The target was a bacterial UPF0033 domain-containing protein.

Target sequence: MESLKSDLVLDCKGVLCPMPVIRISQAIKTIGVGQILEMQTTDPGSRPDMEAWTKQTGHELLASREASGVYTFYVRRTK

Starting nanobody sequence: QLQLVESGGGLVQAGGSLRLSCTASGSVVLWGWFRQGPGKEREFVAVIRVSSGGTIYVDSVKGRFTISRDNAKNTLYLQMNSLKSEDTAVYYCAADARYRGVLRMYWGKGTRVTVSS

Here is the predicted structure of the unmutated complex.
Amino acid sequence: MESLKSDLVLDCKGVLCPMPVIRISQAIKTIGVGQILEMQTTDPGSRPDMEAWTKQTGHELLASREASGVYTFYVRRTK
Amino acid sequence: QLQLVESGGGLVQAGGSLRLSCTASGSVVLWGWFRQGPGKEREFVAVIRVSSGGTIYVDSVKGRFTISRDNAKNTLYLQMNSLKSEDTAVYYCAADARYRGVLRMYWGKGTRVTVSS
């Protein structure tokens, strides 16, 4: 897998719905347009939630990965 | 390390009111309340976005609970009105704070609220 650099890590491991989406909505505003946020979750529902959230907001989902119960999302701030 | 200290819990009759407080030792980005009732998982109650003041509530408390903050005292409040027995729980203050490029969620020790019929 190509190496994706993140400018901010949002640690949502063990965090229950709806907090990961609420937290990324605030966290994305703390990085610049074009920068990348890496979100780490453990809830399998986070994958469809992040697909919907990025579609709704227009931020770019660059990659999503899963290993050992941890989901990792790389999101570029587009605006 | 961010420290969060809750207060204001107690015993109250159904239909009554309580106000919870949470004082933070440093700057926070997102700040809110969770609760854990007897035999239940910890659940989201309310959050406030520090930058905009925007609020989000779980449906079961909308219209009854109000989250607010006092910036001068670095203190978060939860005004709980029209309390019901199902509101009985330990209430936890939680906040996001940034450290070395990582946003983590910090938790207080909790304050107990008991609603009697």
């Amino acid at each position: 897998m190509e190496s994706l650099k993140s400018d901010l890590v949002l640690d949502c491991k063990g965090v229950l719905c709806p907090m990961p989406v609420i937290r990324i909505s605030q966290a994305i505003k703390t990085i610049g347009v074009g920068q990348i946020l890496e979100m780490q979750t453990t809830d399998p529902g986070s994958r469809p939630d992040m697909e919907a959230w990025t579609k709704q907001t227009g931020h770019e989902l660059l990659a999503s990965r899963e290993a050992s119960g941890v989901y990792t999302f790389y999101v570029r701030r587009t605006k | 390390q961010l420290q969060l200290v809750e207060s204001g819990g107690g015993l109250v009759q159904a239909g009554g009111s309580l106000r919870l407080s949470c004082t933070a030792s440093g700057s926070v980005v997102l700040w809110g309340w969770f609760r854990q009732g007897p035999g239940k998982e910890r659940e989201f109650v309310a959050v406030i976005r520090v930058s905009s003041g925007g609020t989000i509530y779980v449906d079961s408390v909308k219209g009854r609970f109000t989250i607010s903050r006092d910036n001068a005292k670095n203190t978060l409040y939860l005004q709980m009105n029209s309390l019901k027995s199902e509101d009985t729980a330990v209430y936890y203050c939680a906040a996001d704070a940034r450290y070395r490029g990582v946003l983590r969620m910090y938790w207080g020790k909790g304050t107990r609220v008991t609603v009697s019929s």

Nothing was measured in the lab: all structures were predicted, and each effect was judged by how the model scored the interface.

## Trial 1: Leu30

The first swap changed binder leucine 30 to isoleucine in the starting design, which served as the initial reference. Leu30 rested against the target's helical residues Ile22 and Arg23. Computed binding went down sharply, and the model could not place the variant reliably. The two side chains are isomers, so the position of the branch probably mattered.

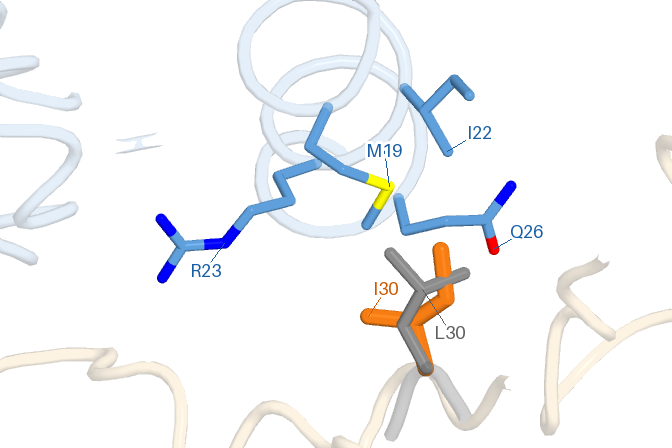
Leucine 30 (gray, old) to isoleucine (orange, new), with target Met19, Ile22, Arg23 and Gln26 in blue. Here and below, any dashes link polar atoms that lie close in one sampled model; a bond that most other predictions lack is treated as absent in the text.

## Trial 2: Arg104

Binder arginine 104, which only grazed target Asp11 and Arg23, was changed to proline. The variant was predicted to bind far worse, and its placement was uncertain. Proline restricts the backbone and may have distorted neighboring binder Leu103, whose main chain hydrogen-bonded to a target strand.

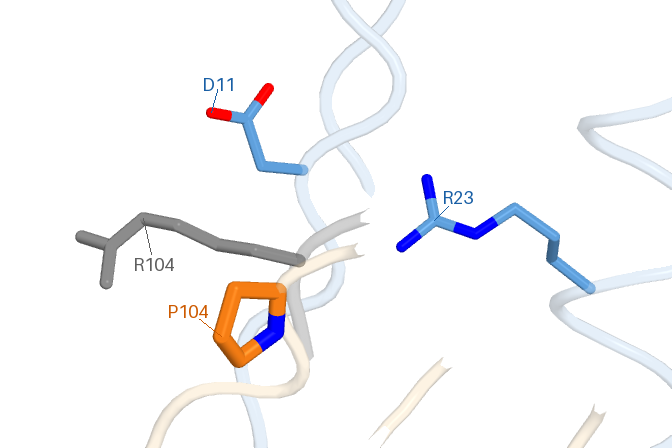
Arginine 104 to proline, with target Asp11 and Arg23.

## Trial 3: Asp96

This trial changed binder aspartate 96 to methionine. The aspartate lay against target Arg23 and formed a salt bridge with it. The swap was predicted to be strongly deleterious, and no dependable binding mode emerged. Loss of the charge pair was the likely cause.

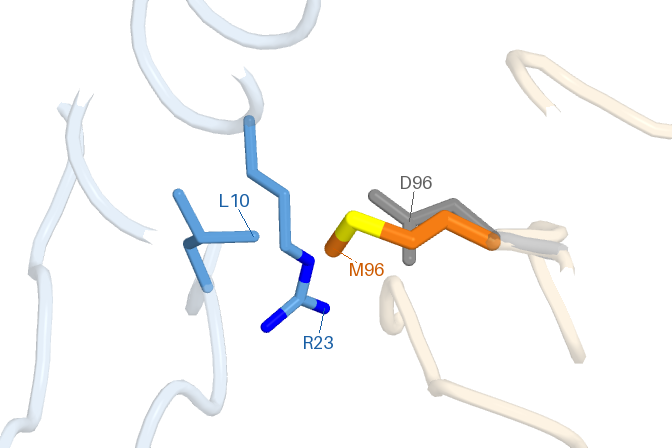
Aspartate 96 to methionine, overlaid on the reference pose, with target Leu10 and Arg23.

## Trial 4: Ile56

Binder isoleucine 56, in hydrophobic contact with target Ile22, was changed to phenylalanine. The result was inferior to the reference by the score. Phe56 still met Ile22, so the contacts did not explain the drop, though a flat ring may have fitted less well there.

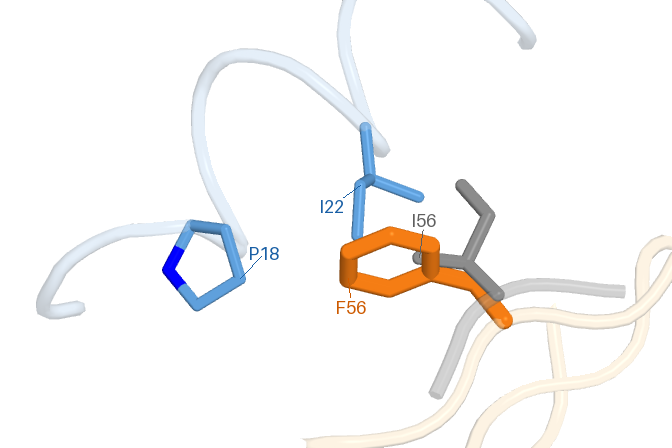
Isoleucine 56 to phenylalanine, with target Pro18 and Ile22.

## Trial 5: Asp96

Binder aspartate 96, the salt-bridge partner of target Arg23, was changed to leucine. Computed binding fell steeply, leaving no trustworthy pose. Leucine roughly resembles aspartate in shape, which suggested that the position depended on the carboxylate.

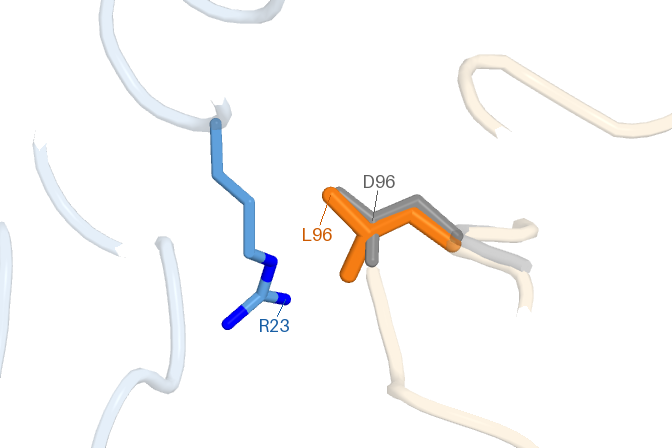
Aspartate 96 to leucine, overlaid on the reference pose, with target Arg23.

## Trial 6: Leu30

Here the swap was binder leucine 30 to tyrosine, at the contact with target Ile22 and Arg23. This variant was predicted to bind much worse, and the model did not settle on a complex. The large ring probably lacked room against the helix.

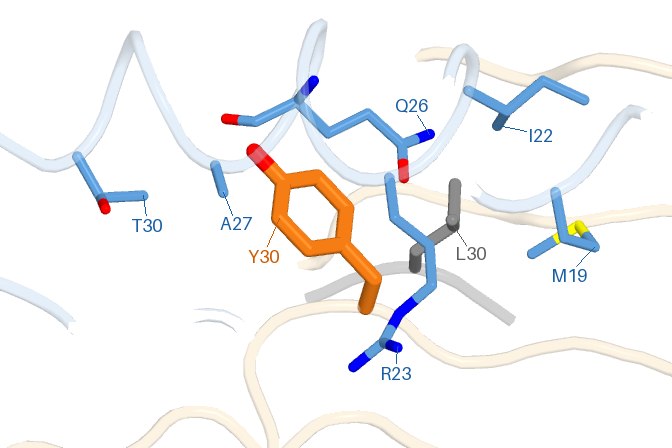
Leucine 30 to tyrosine, with target residues including Ile22, Arg23 and Gln26.

## Trial 7: Val29

Binder valine 29, which leaned on Gln26 of the target helix, was changed to threonine. Computed binding went up, and this variant became the reference. Thr29 only brushed Gln26; elsewhere, binder Met105 gained contact with target Val15, while binder Leu103 lost target Leu8. Exchanging a methyl for a hydroxyl perhaps suited this polar edge while preserving the side chain's shape.

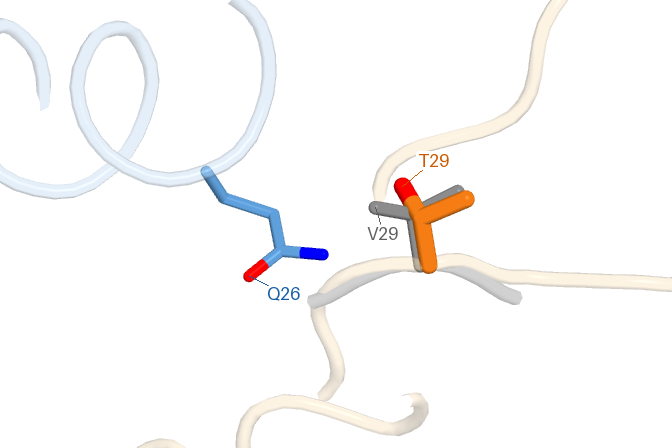
Valine 29 to threonine, with target Gln26.

## Trial 8: Leu30

Binder leucine 30, seated against target Ile22 and Arg23, was changed to glutamate. By the score, the variant was far inferior, and its pose was unreliable. Although glutamate could in principle pair with Arg23, putting a charge beside nonpolar Ile22 probably cost more than any pairing returned.

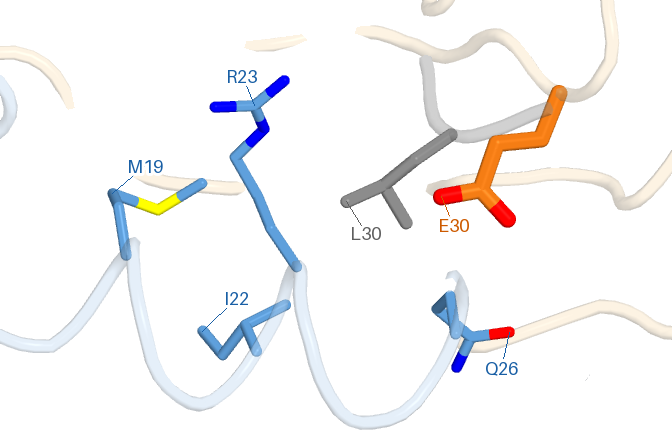
Leucine 30 to glutamate, with target Met19, Ile22, Arg23 and Gln26.

## Trial 9: Gly101

This trial changed binder glycine 101 to arginine. The glycine's backbone was hydrogen-bonded to that of Val9 in the target strand. The swap was predicted to be beneficial and joined Thr29 in the reference. Arg101 kept the Val9 bond and added one to the backbone of target loop residue Ser6. A long hydrogen-bond donor apparently reached a partner unavailable to glycine.

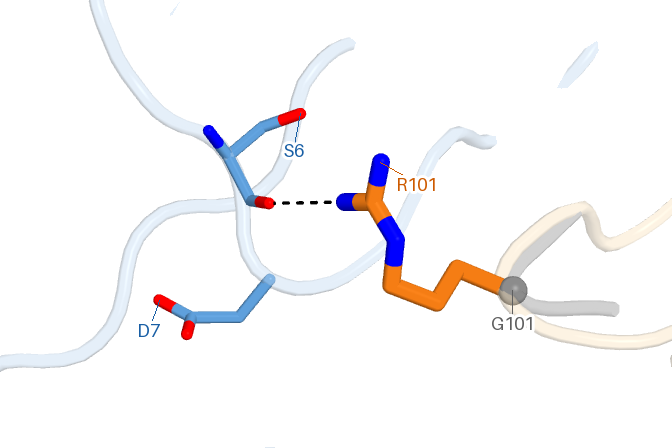
Glycine 101 to arginine, with target Ser6 and Asp7.

## Trial 10: Val102

Binder valine 102, which sat against target Val9, was changed to tyrosine. The variant was predicted to bind worse. Tyr102 still touched Val9, and binder Leu103 gained target Ala27, but binder Arg104 lost its packing against target Asp11, and binder Met105 lost target Val15 and Met19. The bulky ring seemed to shift the surrounding loop.

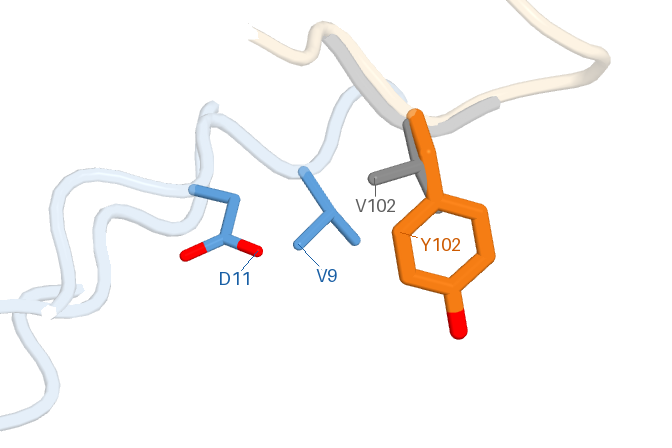
Valine 102 to tyrosine, with target Val9 and Asp11.

## Trial 11: Leu103

Binder leucine 103 was changed to phenylalanine. The leucine touched target Leu10, paired its main chain with those of Val9 and Asp11, and made a backbone hydrogen bond to Arg23. Computed binding went down. Phe103 kept the strand pairing and Leu10 and added target Leu8 and Ala27, but the Arg23 bond disappeared, as did binder Val47's contact with target Met19. The ring may have gained its contacts by unseating the binder slightly.

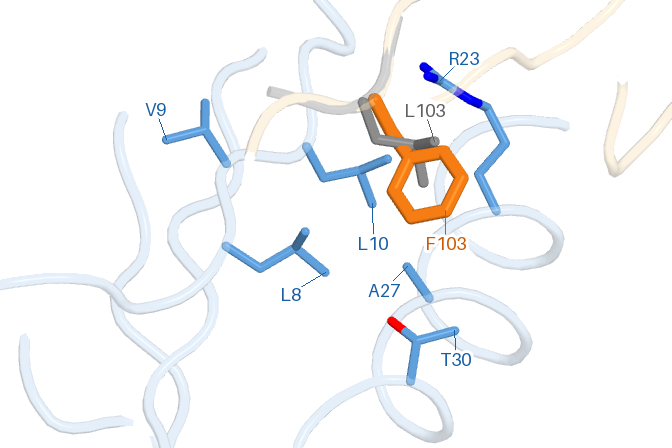
Leucine 103 to phenylalanine, with target residues including Leu8, Leu10, Arg23 and Ala27.

## Trial 12: Met105

Binder methionine 105, which spanned target Val15, Met19 and Arg23, was changed to phenylalanine. This swap was predicted to be deleterious. Phe105 kept the same partners. Binder Leu30 and Arg42 picked up target Gln26 and Leu16, respectively, while binder Val47 lost Met19. A rigid ring perhaps forced adjustments that flexible methionine did not.

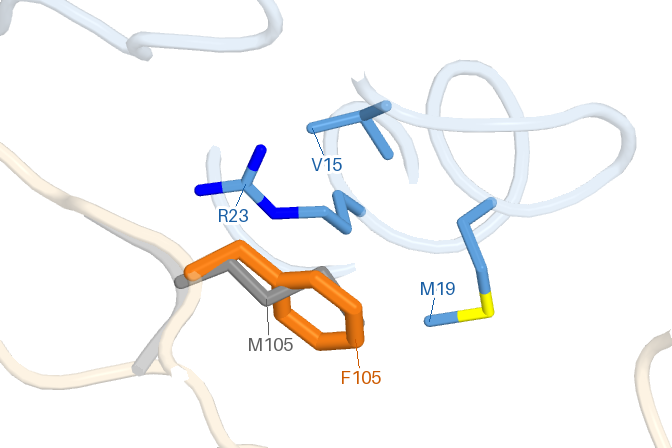
Methionine 105 to phenylalanine, with target Val15, Met19 and Arg23.

## Trial 13: Thr29

Binder threonine 29, in marginal contact with target Gln26, was changed to histidine. The variant was inferior by the score. His29 had no consistent partner on the target. Polarity alone therefore seemed insufficient, and threonine's small, branched shape may also have counted.

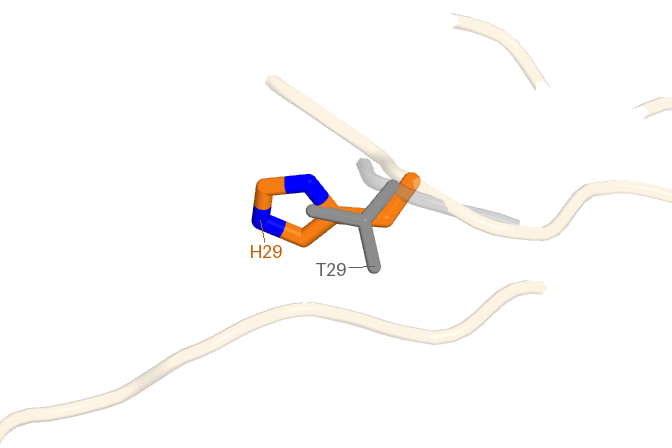
Threonine 29 to histidine, with no target residue near enough to be drawn.

## Trial 14: Arg104

The swap here was binder arginine 104 to glycine. In the current reference, the arginine lay against target Asp11 and formed a salt bridge with it. Computed binding declined. Gly104 only skimmed target Asp11 and Arg23, so the lost charge pair and a looser backbone were both plausible causes.

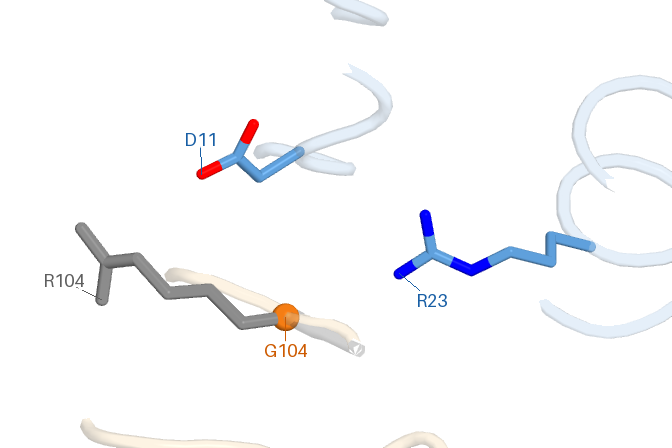
Arginine 104 to glycine, with target Asp11 and Arg23.

## Trial 15: Arg49

Binder arginine 49, which rested on target Gln26, was changed to aspartate. The variant was predicted to bind far better and became the reference, retaining Thr29 and Arg101. Asp49 hardly reached Gln26, which binder Leu30 now contacted, and binder Val47 lost target Met19. Asp49 formed no salt bridge with the target, so the gain may have come from relieving crowding or removing positive charge near the helix bearing target Arg23.

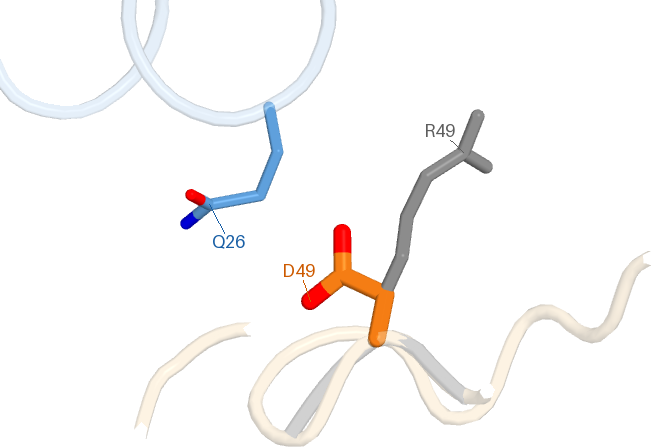
Arginine 49 to aspartate, with target Gln26.

## Trial 16: Asp96

Binder aspartate 96 to leucine was tried in the updated reference, where the aspartate still paired with target Arg23. The swap was predicted to be highly deleterious, and the complex could not be modelled with confidence. The gains elsewhere apparently could not replace this salt bridge.

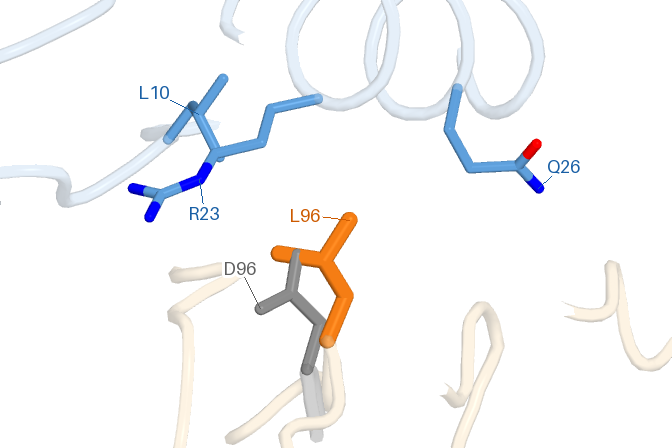
Aspartate 96 to leucine, with target Leu10, Arg23 and Gln26.

## Trial 17: Leu30

Binder leucine 30, now touching target Ile22, Arg23 and Gln26, was again changed to glutamate. Computed binding dropped heavily. Glu30 kept only Gln26 and made no salt bridge with Arg23, supporting the inference that this site called for nonpolar packing.

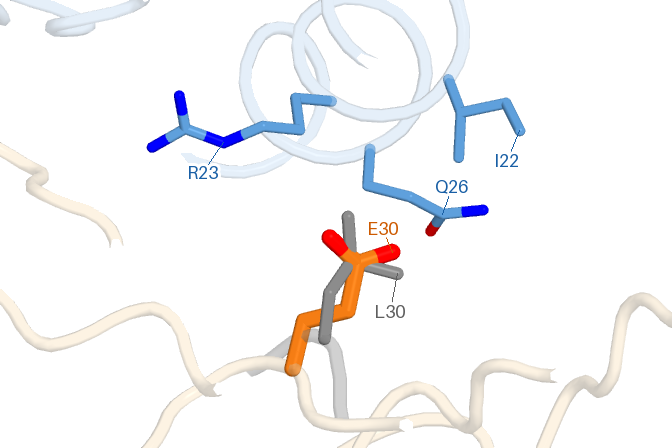
Leucine 30 to glutamate, with target Ile22, Arg23 and Gln26.

## Trial 18: Asp49

Binder aspartate 49, at the fringe of target Gln26, was changed to phenylalanine. This variant was predicted to bind worse. Phe49 pressed against target Ile22 and Gln26, and binder Val47 regained target Met19, but binder Leu30 lost both Ile22 and Gln26. Like arginine, the large ring probably competed with Leu30 for the helix surface.

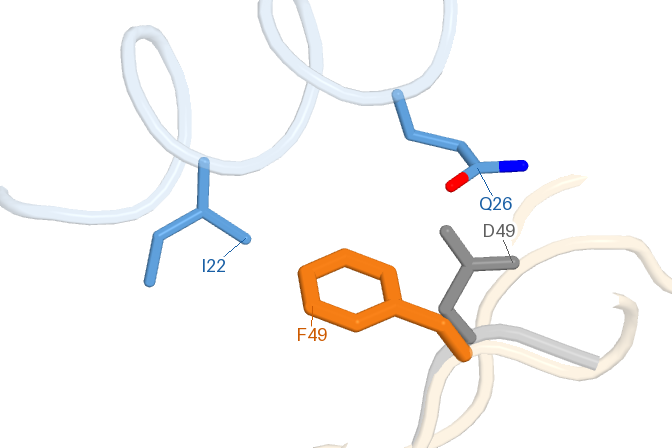
Aspartate 49 to phenylalanine, with target Ile22 and Gln26.

## Trial 19: Arg101

Binder arginine 101 was changed to lysine. In this reference, the arginine hydrogen-bonded to both the backbone and side chain of target Ser6, and its main chain paired with target Val9. The swap was predicted to be neutral, and the reference kept arginine. Lys101 preserved the bonds to the target backbone, suggesting that the one to the Ser6 side chain added little.

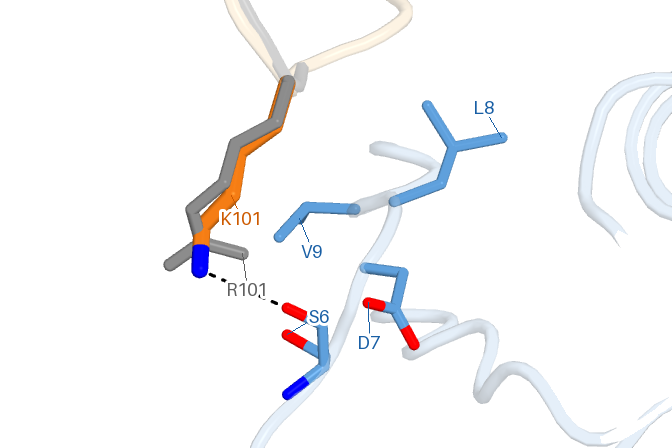
Arginine 101 to lysine, with target Ser6, Asp7, Leu8 and Val9.

## What the predictions favored

The best design combined valine 29 to threonine, arginine 49 to aspartate and glycine 101 to arginine. It was predicted to bind far better than the starting design, with a confidently modelled interface.

Final sequence: QLQLVESGGGLVQAGGSLRLSCTASGSVTLWGWFRQGPGKEREFVAVIDVSSGGTIYVDSVKGRFTISRDNAKNTLYLQMNSLKSEDTAVYYCAADARYRRVLRMYWGKGTRVTVSS

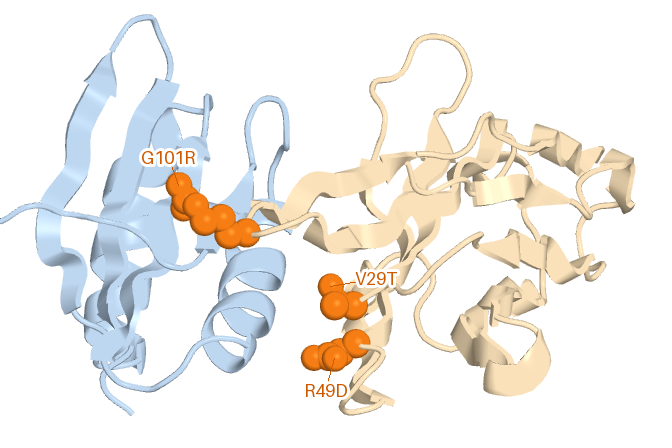
The whole final complex, with the target in pale blue, the binder in pale orange and side chains that differ from the start as orange spheres.

Against the target helix, the predictions most strongly favored binder Asp96, paired with target Arg23, and binder Leu30, fitted against target Ile22, Arg23 and Gln26. Every replacement tried at either position caused a large computed loss. Binder Ile56 and Met105 supplied further nonpolar contact, as did Phe34 and Phe44, which were never varied.

Along the target strand, the favored binder paired its backbone through positions 101 and 103 and kept aliphatic Val102 and Leu103. It carried arginine or lysine at 101 to reach target Ser6, and arginine at 104 to meet target Asp11. Near target Gln26, small polar binder residues were preferred: threonine at 29 and aspartate at 49.

The predictions argued against proline or glycine at binder position 104, charge or altered shape at 30, nonpolar residues at 96, and bulk at 49. Every aromatic replacement tried lowered computed binding, even when the ring made new contacts.